User: The target is glutaredoxin: MTDAVQQRIADIVNGNDVVLFMKGTPLFPQCGFSSRAIAILEHLGVAYDSVDVLQDQAIRQGIKAFSDWPTIPQLYVKGEFVGGSDIMMEMYEAGELQQLMADQGVAAAN
The starting nanobody, numbered sequentially, is: EVQLVESGGGLVQPGGSLTLSCAASGSTSSIYRMAWYRQAPGKKRELVAGITNLGITGYMDSVKGRFTISRDNAKNSVYLQMNSLRAEDTAVYYCAAFVFFDPDDTDYWGQGTLVTVSS

Predicted structure:
Amino acid sequence: MTDAVQQRIADIVNGNDVVLFMKGTPLFPQCGFSSRAIAILEHLGVAYDSVDVLQDQAIRQGIKAFSDWPTIPQLYVKGEFVGGSDIMMEMYEAGELQQLMADQGVAAAN
Amino acid sequence: EVQLVESGGGLVQPGGSLTLSCAASGSTSSIYRMAWYRQAPGKKRELVAGITNLGITGYMDSVKGRFTISRDNAKNSVYLQMNSLRAEDTAVYYCAAFVFFDPDDTDYWGQGTLVTVSS
Repeated sequence: MTDAVQQRIADIVNGNDVVLFMKGTPLFPQCGFSSRAIAILEHLGVAYDSVDVLQDQAIRQGIKAFSDWPTIPQLYVKGEFVGGSDIMMEMYEAGELQQLMADQGVAAAN
Repeated sequence: EVQLVESGGGLVQPGGSLTLSCAASGSTSSIYRMAWYRQAPGKKRELVAGITNLGITGYMDSVKGRFTISRDNAKNSVYLQMNSLRAEDTAVYYCAAFVFFDPDDTDYWGQGTLVTVSS
């Protein structure tokens, strides 16, 4: 883990309202957990950015240390780590993820 | 359950154009993304282009600038406009739909439509 990698991650999560670190892209998710995370965000209708950790091994290793969370995907909202695929699903089913997005003023997608 | 019907394939000269269509029916509200794949004889099926419910699009490198994916939500349809076609674009093109809450289930696929680029 390097300070430069941690700073790059910090810049990404603080520079964008909703960021998902995932395996693959929204169009080509490379694992079922990343696919579920994208499906949740698509059904929420919020604008989001994604980072394909398979294209950047420094980010892939560094994001786990950044959040102290051992798995991918990882969702950040307004710079704060929210959780991975299982937490996103639990929050979505309980209405909590929808409320979080509303409370944080996250912009709707087109 | 989702059914997908592709159309628009055919024989075209190099440099020509085709539009592929994919009409989805059934439980379409659960679809969060659709994509076009292709498979040439003796090759692996490969992802060509995709589009999400929120309108995020993407393309494989070899078709960027030549192919455009779009959708018509009123018709539950996805289109692939293919321009500047080349011999290496010859393949069976498949439409695929991916549904919410079902990462382990079989994705839905059409039967495919043949595109042949040949003089």

Advisor: Every structure and outcome here is a computed prediction, with no binding measurements behind it.

User: Evaluate how p.Tyr32Phe with p.Arg33Glu, both in CDR1, affects this binder.

Advisor: It probably underperforms the starting design by far. Originally, Tyr32 hydrogen-bonds to target Ser35, while Arg33 bonds to the backbone of target Leu27 and rests against Leu27 and Pro29. The mutant cannot be placed reliably. Both side chains lose their hydrogen-bond donors, so either substitution could be responsible.

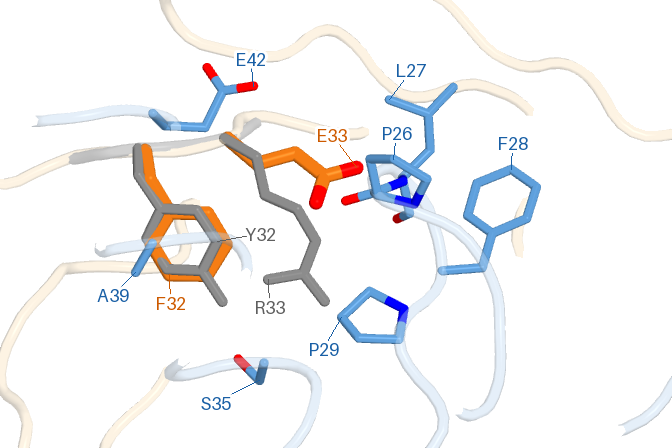
p.Tyr32Phe and p.Arg33Glu are overlaid on the earlier pose near target Leu27 and Ser35, with old side chains gray, new ones orange and target residues blue. Throughout, dashed lines are the polar contacts of just the one model drawn; only those that persist from model to model count as bonds in the text.

User: After p.Pro103Leu in CDR3, does the binder attach better?

Advisor: No, it is predicted to attach about as before. Neither proline nor leucine keeps a steady hold on the target here, and the starting design remains the current lead.

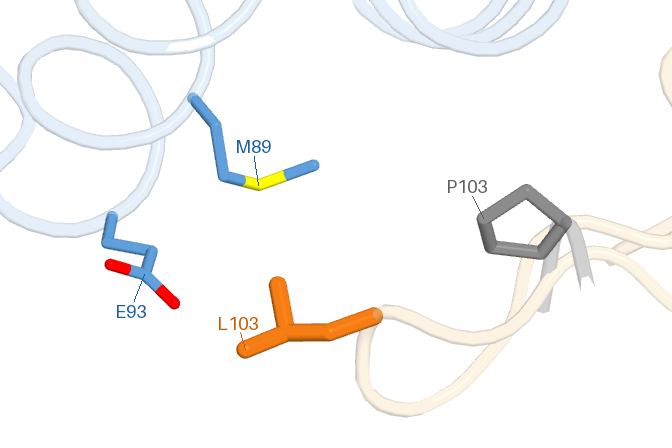
p.Pro103Leu appears near target Met89 and Glu93, with the old binder overlaid on the new pose.

User: Suppose CDR2 carries p.Gly50Asn and p.Ile51Met. Is this a poorer binder?

Advisor: Yes, a far poorer one is predicted. Both original residues only graze target Leu27, and the mutant has no dependable pose. A side chain replacing Gly50 might crowd that spot, but its effect is not isolated.

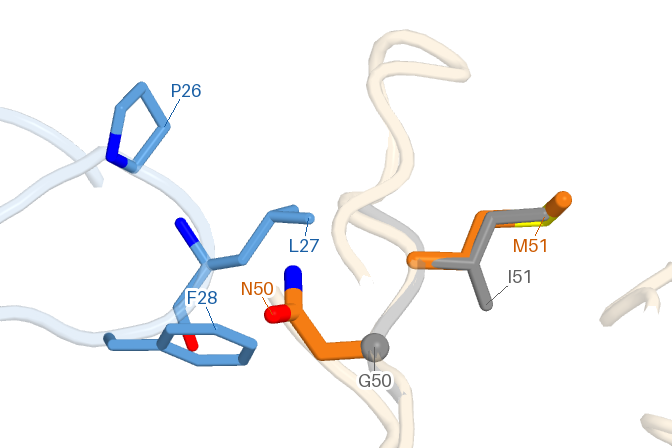
p.Gly50Asn and p.Ile51Met are overlaid on the earlier pose beside target Pro26, Leu27 and Phe28.

User: If p.Tyr32Leu goes in, is the complex more or less stable?

Advisor: Much less stable, by prediction. Besides its hydrogen bond, Tyr32 lies against Ile38, Ala39 and Glu42 on a target helix. With leucine, no convincing complex forms, suggesting that a shorter, branched side chain cannot replace the ring and its hydroxyl.

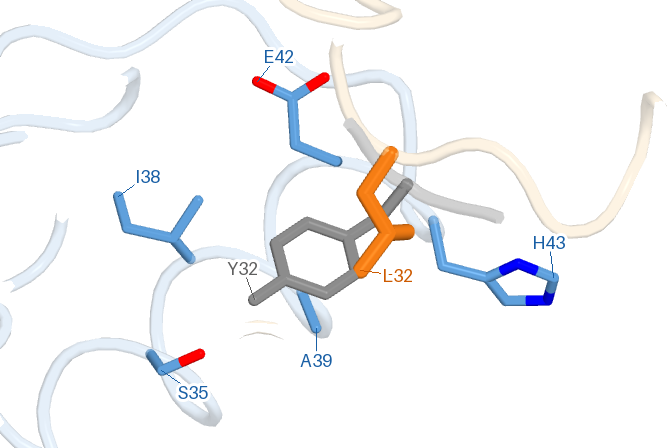
p.Tyr32Leu is shown with target Ser35, Ile38, Ala39 and Glu42.

User: Evaluate p.Tyr32Met with p.Ile56Val against the current lead.

Advisor: This mutant probably underperforms it. Methionine removes the tyrosine's ring and hydroxyl, while valine shortens a CDR2 side chain that touches target Pro26 and Tyr48. Both could loosen the fit, but the new contacts are uncertain.

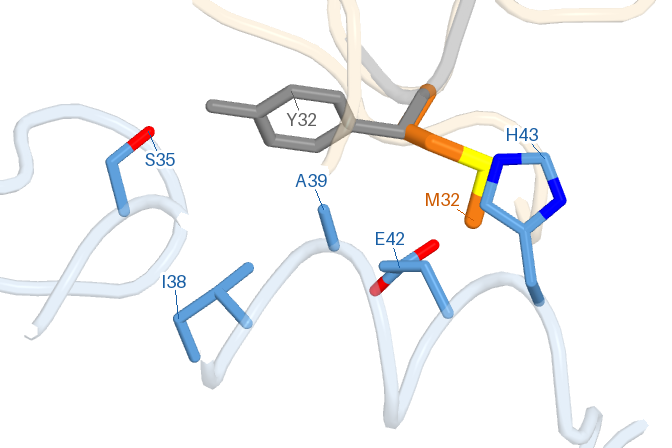
p.Tyr32Met is overlaid on the earlier pose near target Ser35, Ile38 and Ala39.

User: With p.Gly50Ile and p.Leu54His, does the binder attach better?

Advisor: No, it is expected to attach far less well. Leu54 in CDR2 meets target Glu42 and Gly45, and its backbone hydrogen-bonds to Glu42. The mutant finds no clear placement. Added bulk near target Leu27, a more polar residue at binder position 54, or both may be the cause.

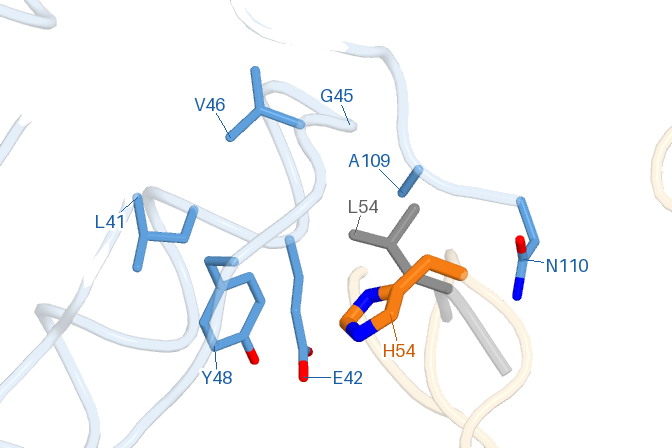
p.Leu54His is shown with target Leu41, Glu42 and Gly45.

User: Suppose p.Leu54Glu is present alone. Does the binder become poorer?

Advisor: Yes, it is predicted to be poorer. An acid replaces the leucine lying against target Glu42. Repulsion between like charges is a reasonable inference, though there is no trustworthy pose to confirm it.

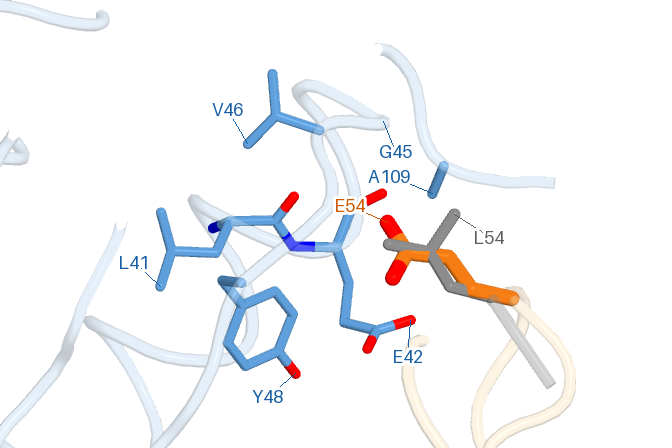
p.Leu54Glu is overlaid on the earlier pose near target Glu42 and Gly45.

User: If p.Tyr32Val and p.Phe100Tyr go in, is the complex more or less stable?

Advisor: The modelled complex is far less stable. Phe100 in CDR3 nestles among target Ala39, Ile40, His43 and Tyr92. Tyrosine adds a hydroxyl to that largely nonpolar contact, while valine removes the ring at binder position 32. The mutant's placement is unresolved, and the two effects cannot be separated.

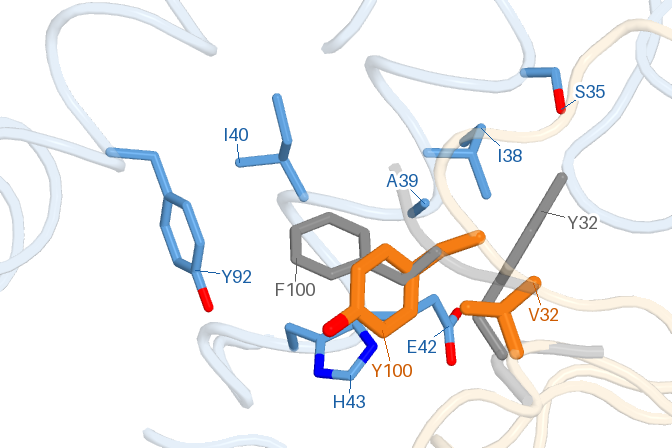
p.Tyr32Val and p.Phe100Tyr are shown with target Ala39, His43 and Tyr92.

User: Evaluate the effect of p.Gly50Met with p.Phe101Ile.

Advisor: The mutant probably falls far below the current lead. Phe101 in CDR3 has no lasting target contact beforehand, and Gly50 just brushes target Leu27. No reliable pose emerges. All three Gly50 replacements fare badly, hinting at limited room, but each comes with another substitution.

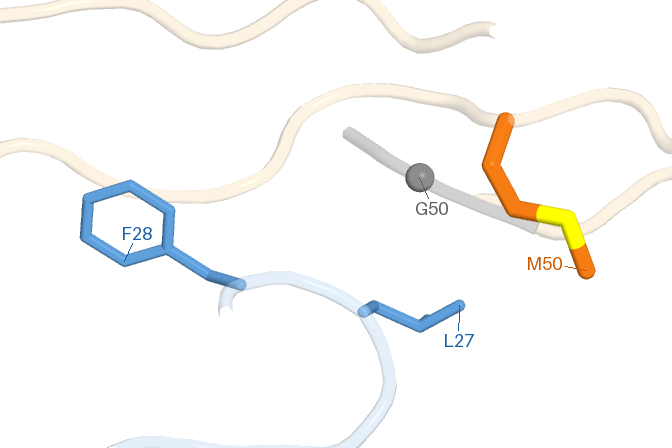
p.Gly50Met is shown beside target Leu27 and Phe28.

User: After p.Gly58Trp and p.Phe100His, is attachment better?

Advisor: No, predicted attachment is much weaker. Gly58 in CDR2 lightly touches target Leu27 and Phe28, where tryptophan may not fit. Histidine also makes binder position 100 more polar. Without a credible pose, either explanation remains possible.

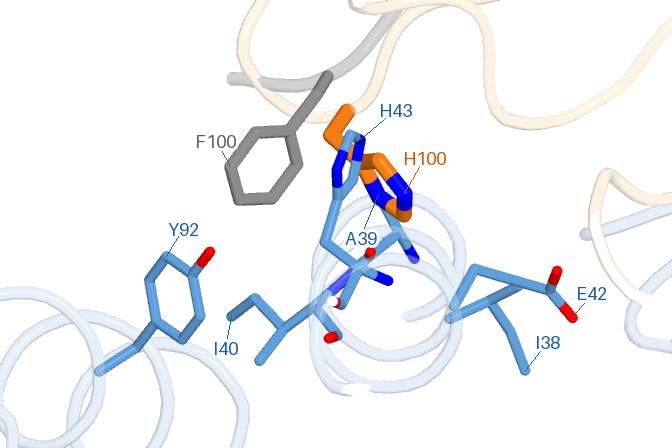
p.Phe100His is overlaid on the earlier pose near target Ile40, His43 and Tyr92.

User: Suppose p.Ser30Thr and p.Thr52His are present. Is the binder poorer?

Advisor: Yes, much poorer in the prediction. Ser30 in CDR1 only skims target His43, whereas Thr52 in CDR2 sits against target Pro26, Leu27 and Glu42 and hydrogen-bonds to Glu42. Histidine may be too large there, although the substitutions are paired and the mutant cannot be positioned with confidence.

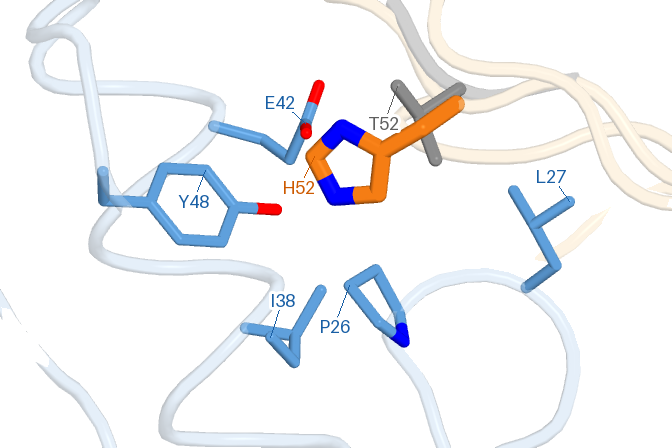
p.Thr52His is overlaid on the earlier pose among target Pro26, Leu27 and Glu42.

User: If p.Asn53Leu goes into CDR2, is the complex more or less stable?

Advisor: More stable, as computed. Leucine keeps the backbone hydrogen bond that Asn53 makes to target Glu42 and adds packing against Glu42 and His43. That extra contact plausibly outweighs two losses: binder Tyr32 leaves target Glu42, and framework Leu47 leaves target Phe28. This mutant becomes the current lead.

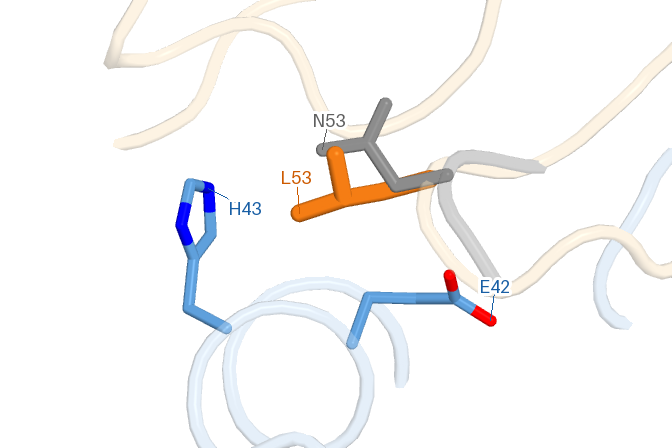
p.Asn53Leu is shown with target Glu42 and His43.

User: Evaluate p.Tyr32Asn with p.Asp102Ser on that new lead.

Advisor: It probably underperforms the current lead. Tyr32 covers target Ile38 and Ala39, whereas asparagine touches Ala39 and Glu42. Position 102 in CDR3 has no steady contact either way, and binder Leu47 regains target Phe28. Losing the ring against Ile38 may explain the decline, though p.Asp102Ser could contribute.

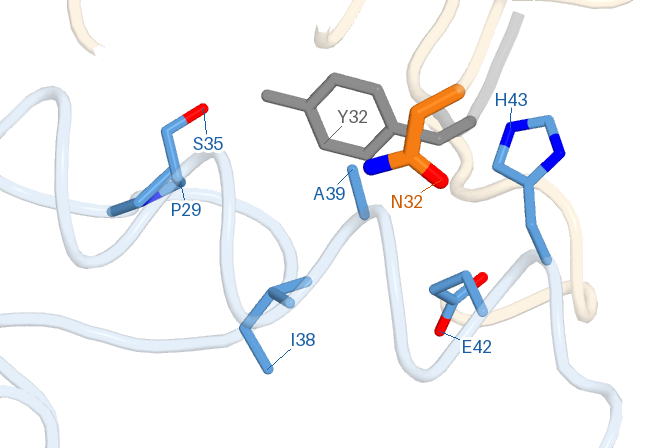
p.Tyr32Asn is shown with target Ile38, Ala39 and Glu42.

User: Does the binder attach better after p.Ile56Arg?

Advisor: No, modelled attachment is about as before. Arginine preserves isoleucine's packing against target Pro26 and Tyr48, adding a salt bridge to Glu42 and hydrogen bonds to Tyr48's backbone and side chain. Binder Leu47 recovers target Phe28, while binder Phe101 loses target Met89. The cost of stripping water from arginine may offset the new bonds. The current lead keeps Ile56.

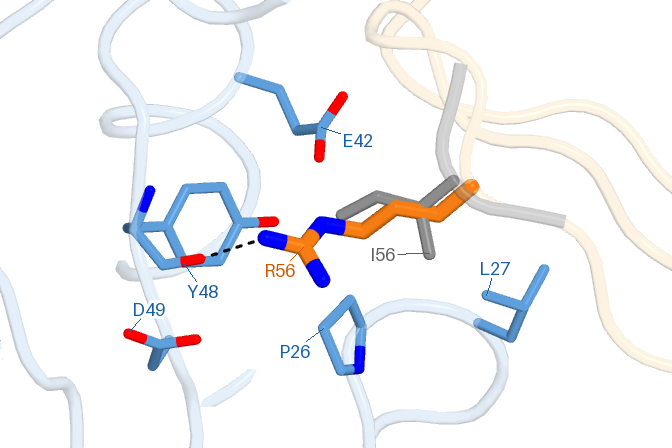
p.Ile56Arg is shown with target Pro26, Glu42 and Tyr48.

User: Suppose CDR3 carries p.Pro103Leu and p.Asp107Pro. Is this a poorer binder?

Advisor: No, a better one is predicted. Unlike proline, Leu103 settles against target Gly32, Phe33 and Arg36. Binder Asp105 gains contact with target Ser35, and binder Leu47 with target Phe28. Position 107 has no steady contact before or after, so proline may act by shaping the loop. p.Pro103Leu alone makes little difference in the starting design, but the background differs, so neither substitution gets sole credit. Both enter the current lead.

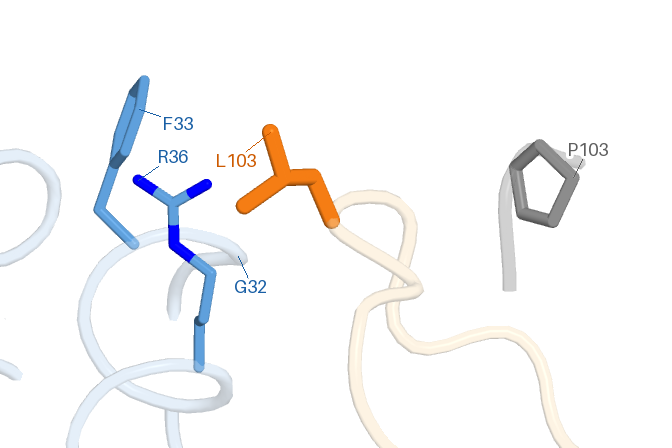
p.Pro103Leu appears with target Gly32, Phe33 and Arg36, with the old binder overlaid on the new pose.

User: If p.Leu54Asp goes in, is the complex more or less stable?

Advisor: It is expected to be far less stable. Aspartate retains the backbone bond to target Glu42 and contact with Glu42 and Ala109, but loses Gly45 and brings its negative charge close to Glu42. Binder Asp105 also loses target Ser35. Charge repulsion would fit both this mutant and p.Leu54Glu.

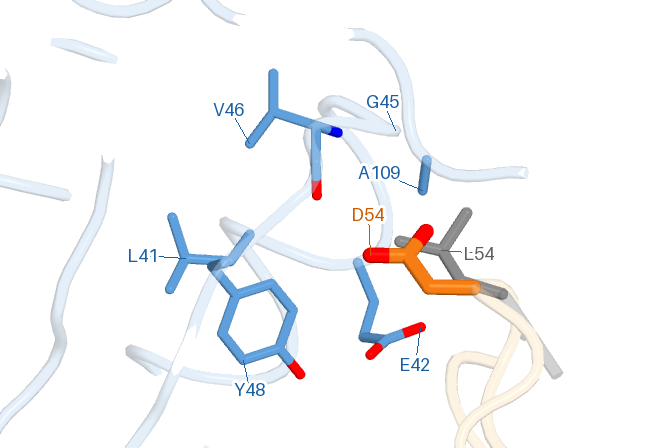
p.Leu54Asp is shown with target Glu42, Gly45 and Ala109.

User: Evaluate how p.Ser29Gly in CDR1 affects the binder.

Advisor: It probably matches the current lead. Either residue scarcely reaches target His43. The backbone of binder Ile31 gains a hydrogen bond to His43 without evident benefit, so Ser29 stays.

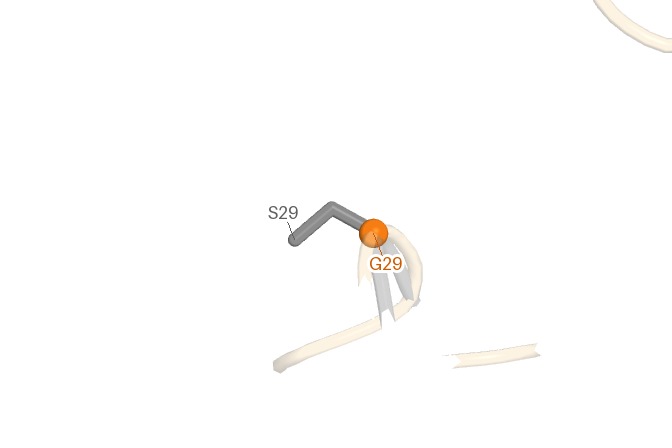
p.Ser29Gly is shown with no target residue near enough to draw.

User: After p.Phe100Leu, does the binder attach better?

Advisor: No, about as before, according to the prediction. Leucine keeps target Ala39 and His43 but gives up Ile40, Met89 and Tyr92. New backbone hydrogen bonds from binder Ser30 and Ile31 to target His43 may compensate. Phe100 is retained.

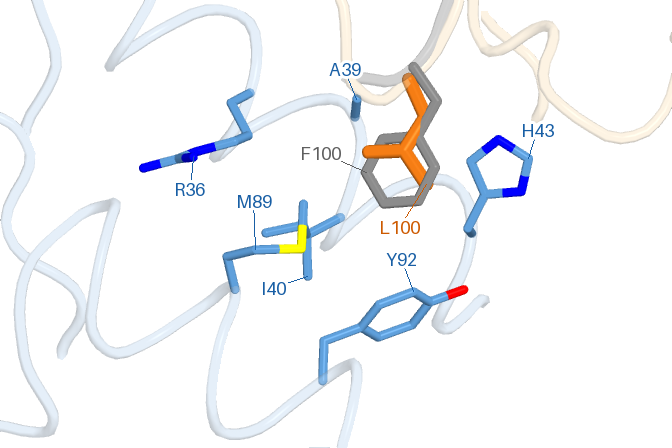
p.Phe100Leu is shown with target Ala39, Ile40, His43, Met89 and Tyr92.

User: Which design ranks highest overall?

Advisor: The mutant carrying p.Asn53Leu, p.Pro103Leu and p.Asp107Pro is predicted to be far better than the start, with moderate confidence in its interface. Its sequence is: EVQLVESGGGLVQPGGSLTLSCAASGSTSSIYRMAWYRQAPGKKRELVAGITLLGITGYMDSVKGRFTISRDNAKNSVYLQMNSLRAEDTAVYYCAAFVFFDLDDTPYWGQGTLVTVSS

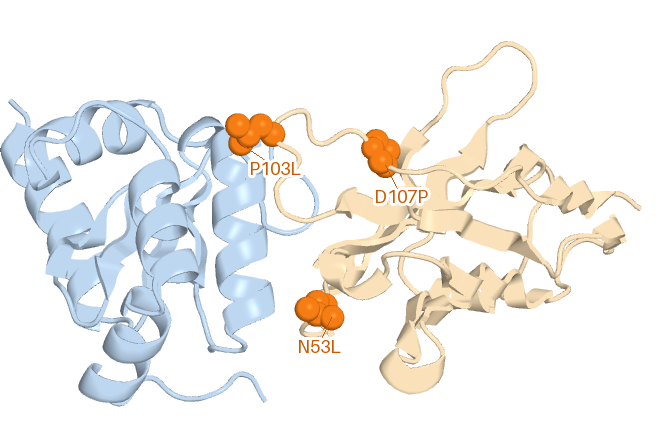
The final complex shows the target in pale blue and the binder in pale orange, with side chains differing from the start as orange spheres.

User: What does this target want from a binder?

Advisor: The predictions favor a CDR2 that surrounds target Glu42, with hydrogen bonds from Thr52 and the backbone at positions 53 and 54, where leucines supply packing. They also favor binder Tyr32 against target Ile38 and Ala39, and the best design keeps Arg33 bonded to target Leu27. In CDR3, they favor a hydrophobic residue at 100, either phenylalanine or leucine, and Leu103 together with Pro107. Binder position 56 accepts isoleucine or arginine.

They disfavor acids at binder position 54 and smaller replacements for Tyr32. Enlarging Gly50, Thr52 or Gly58, or reversing Arg33's charge, also looks risky, though that evidence comes only from paired substitutions.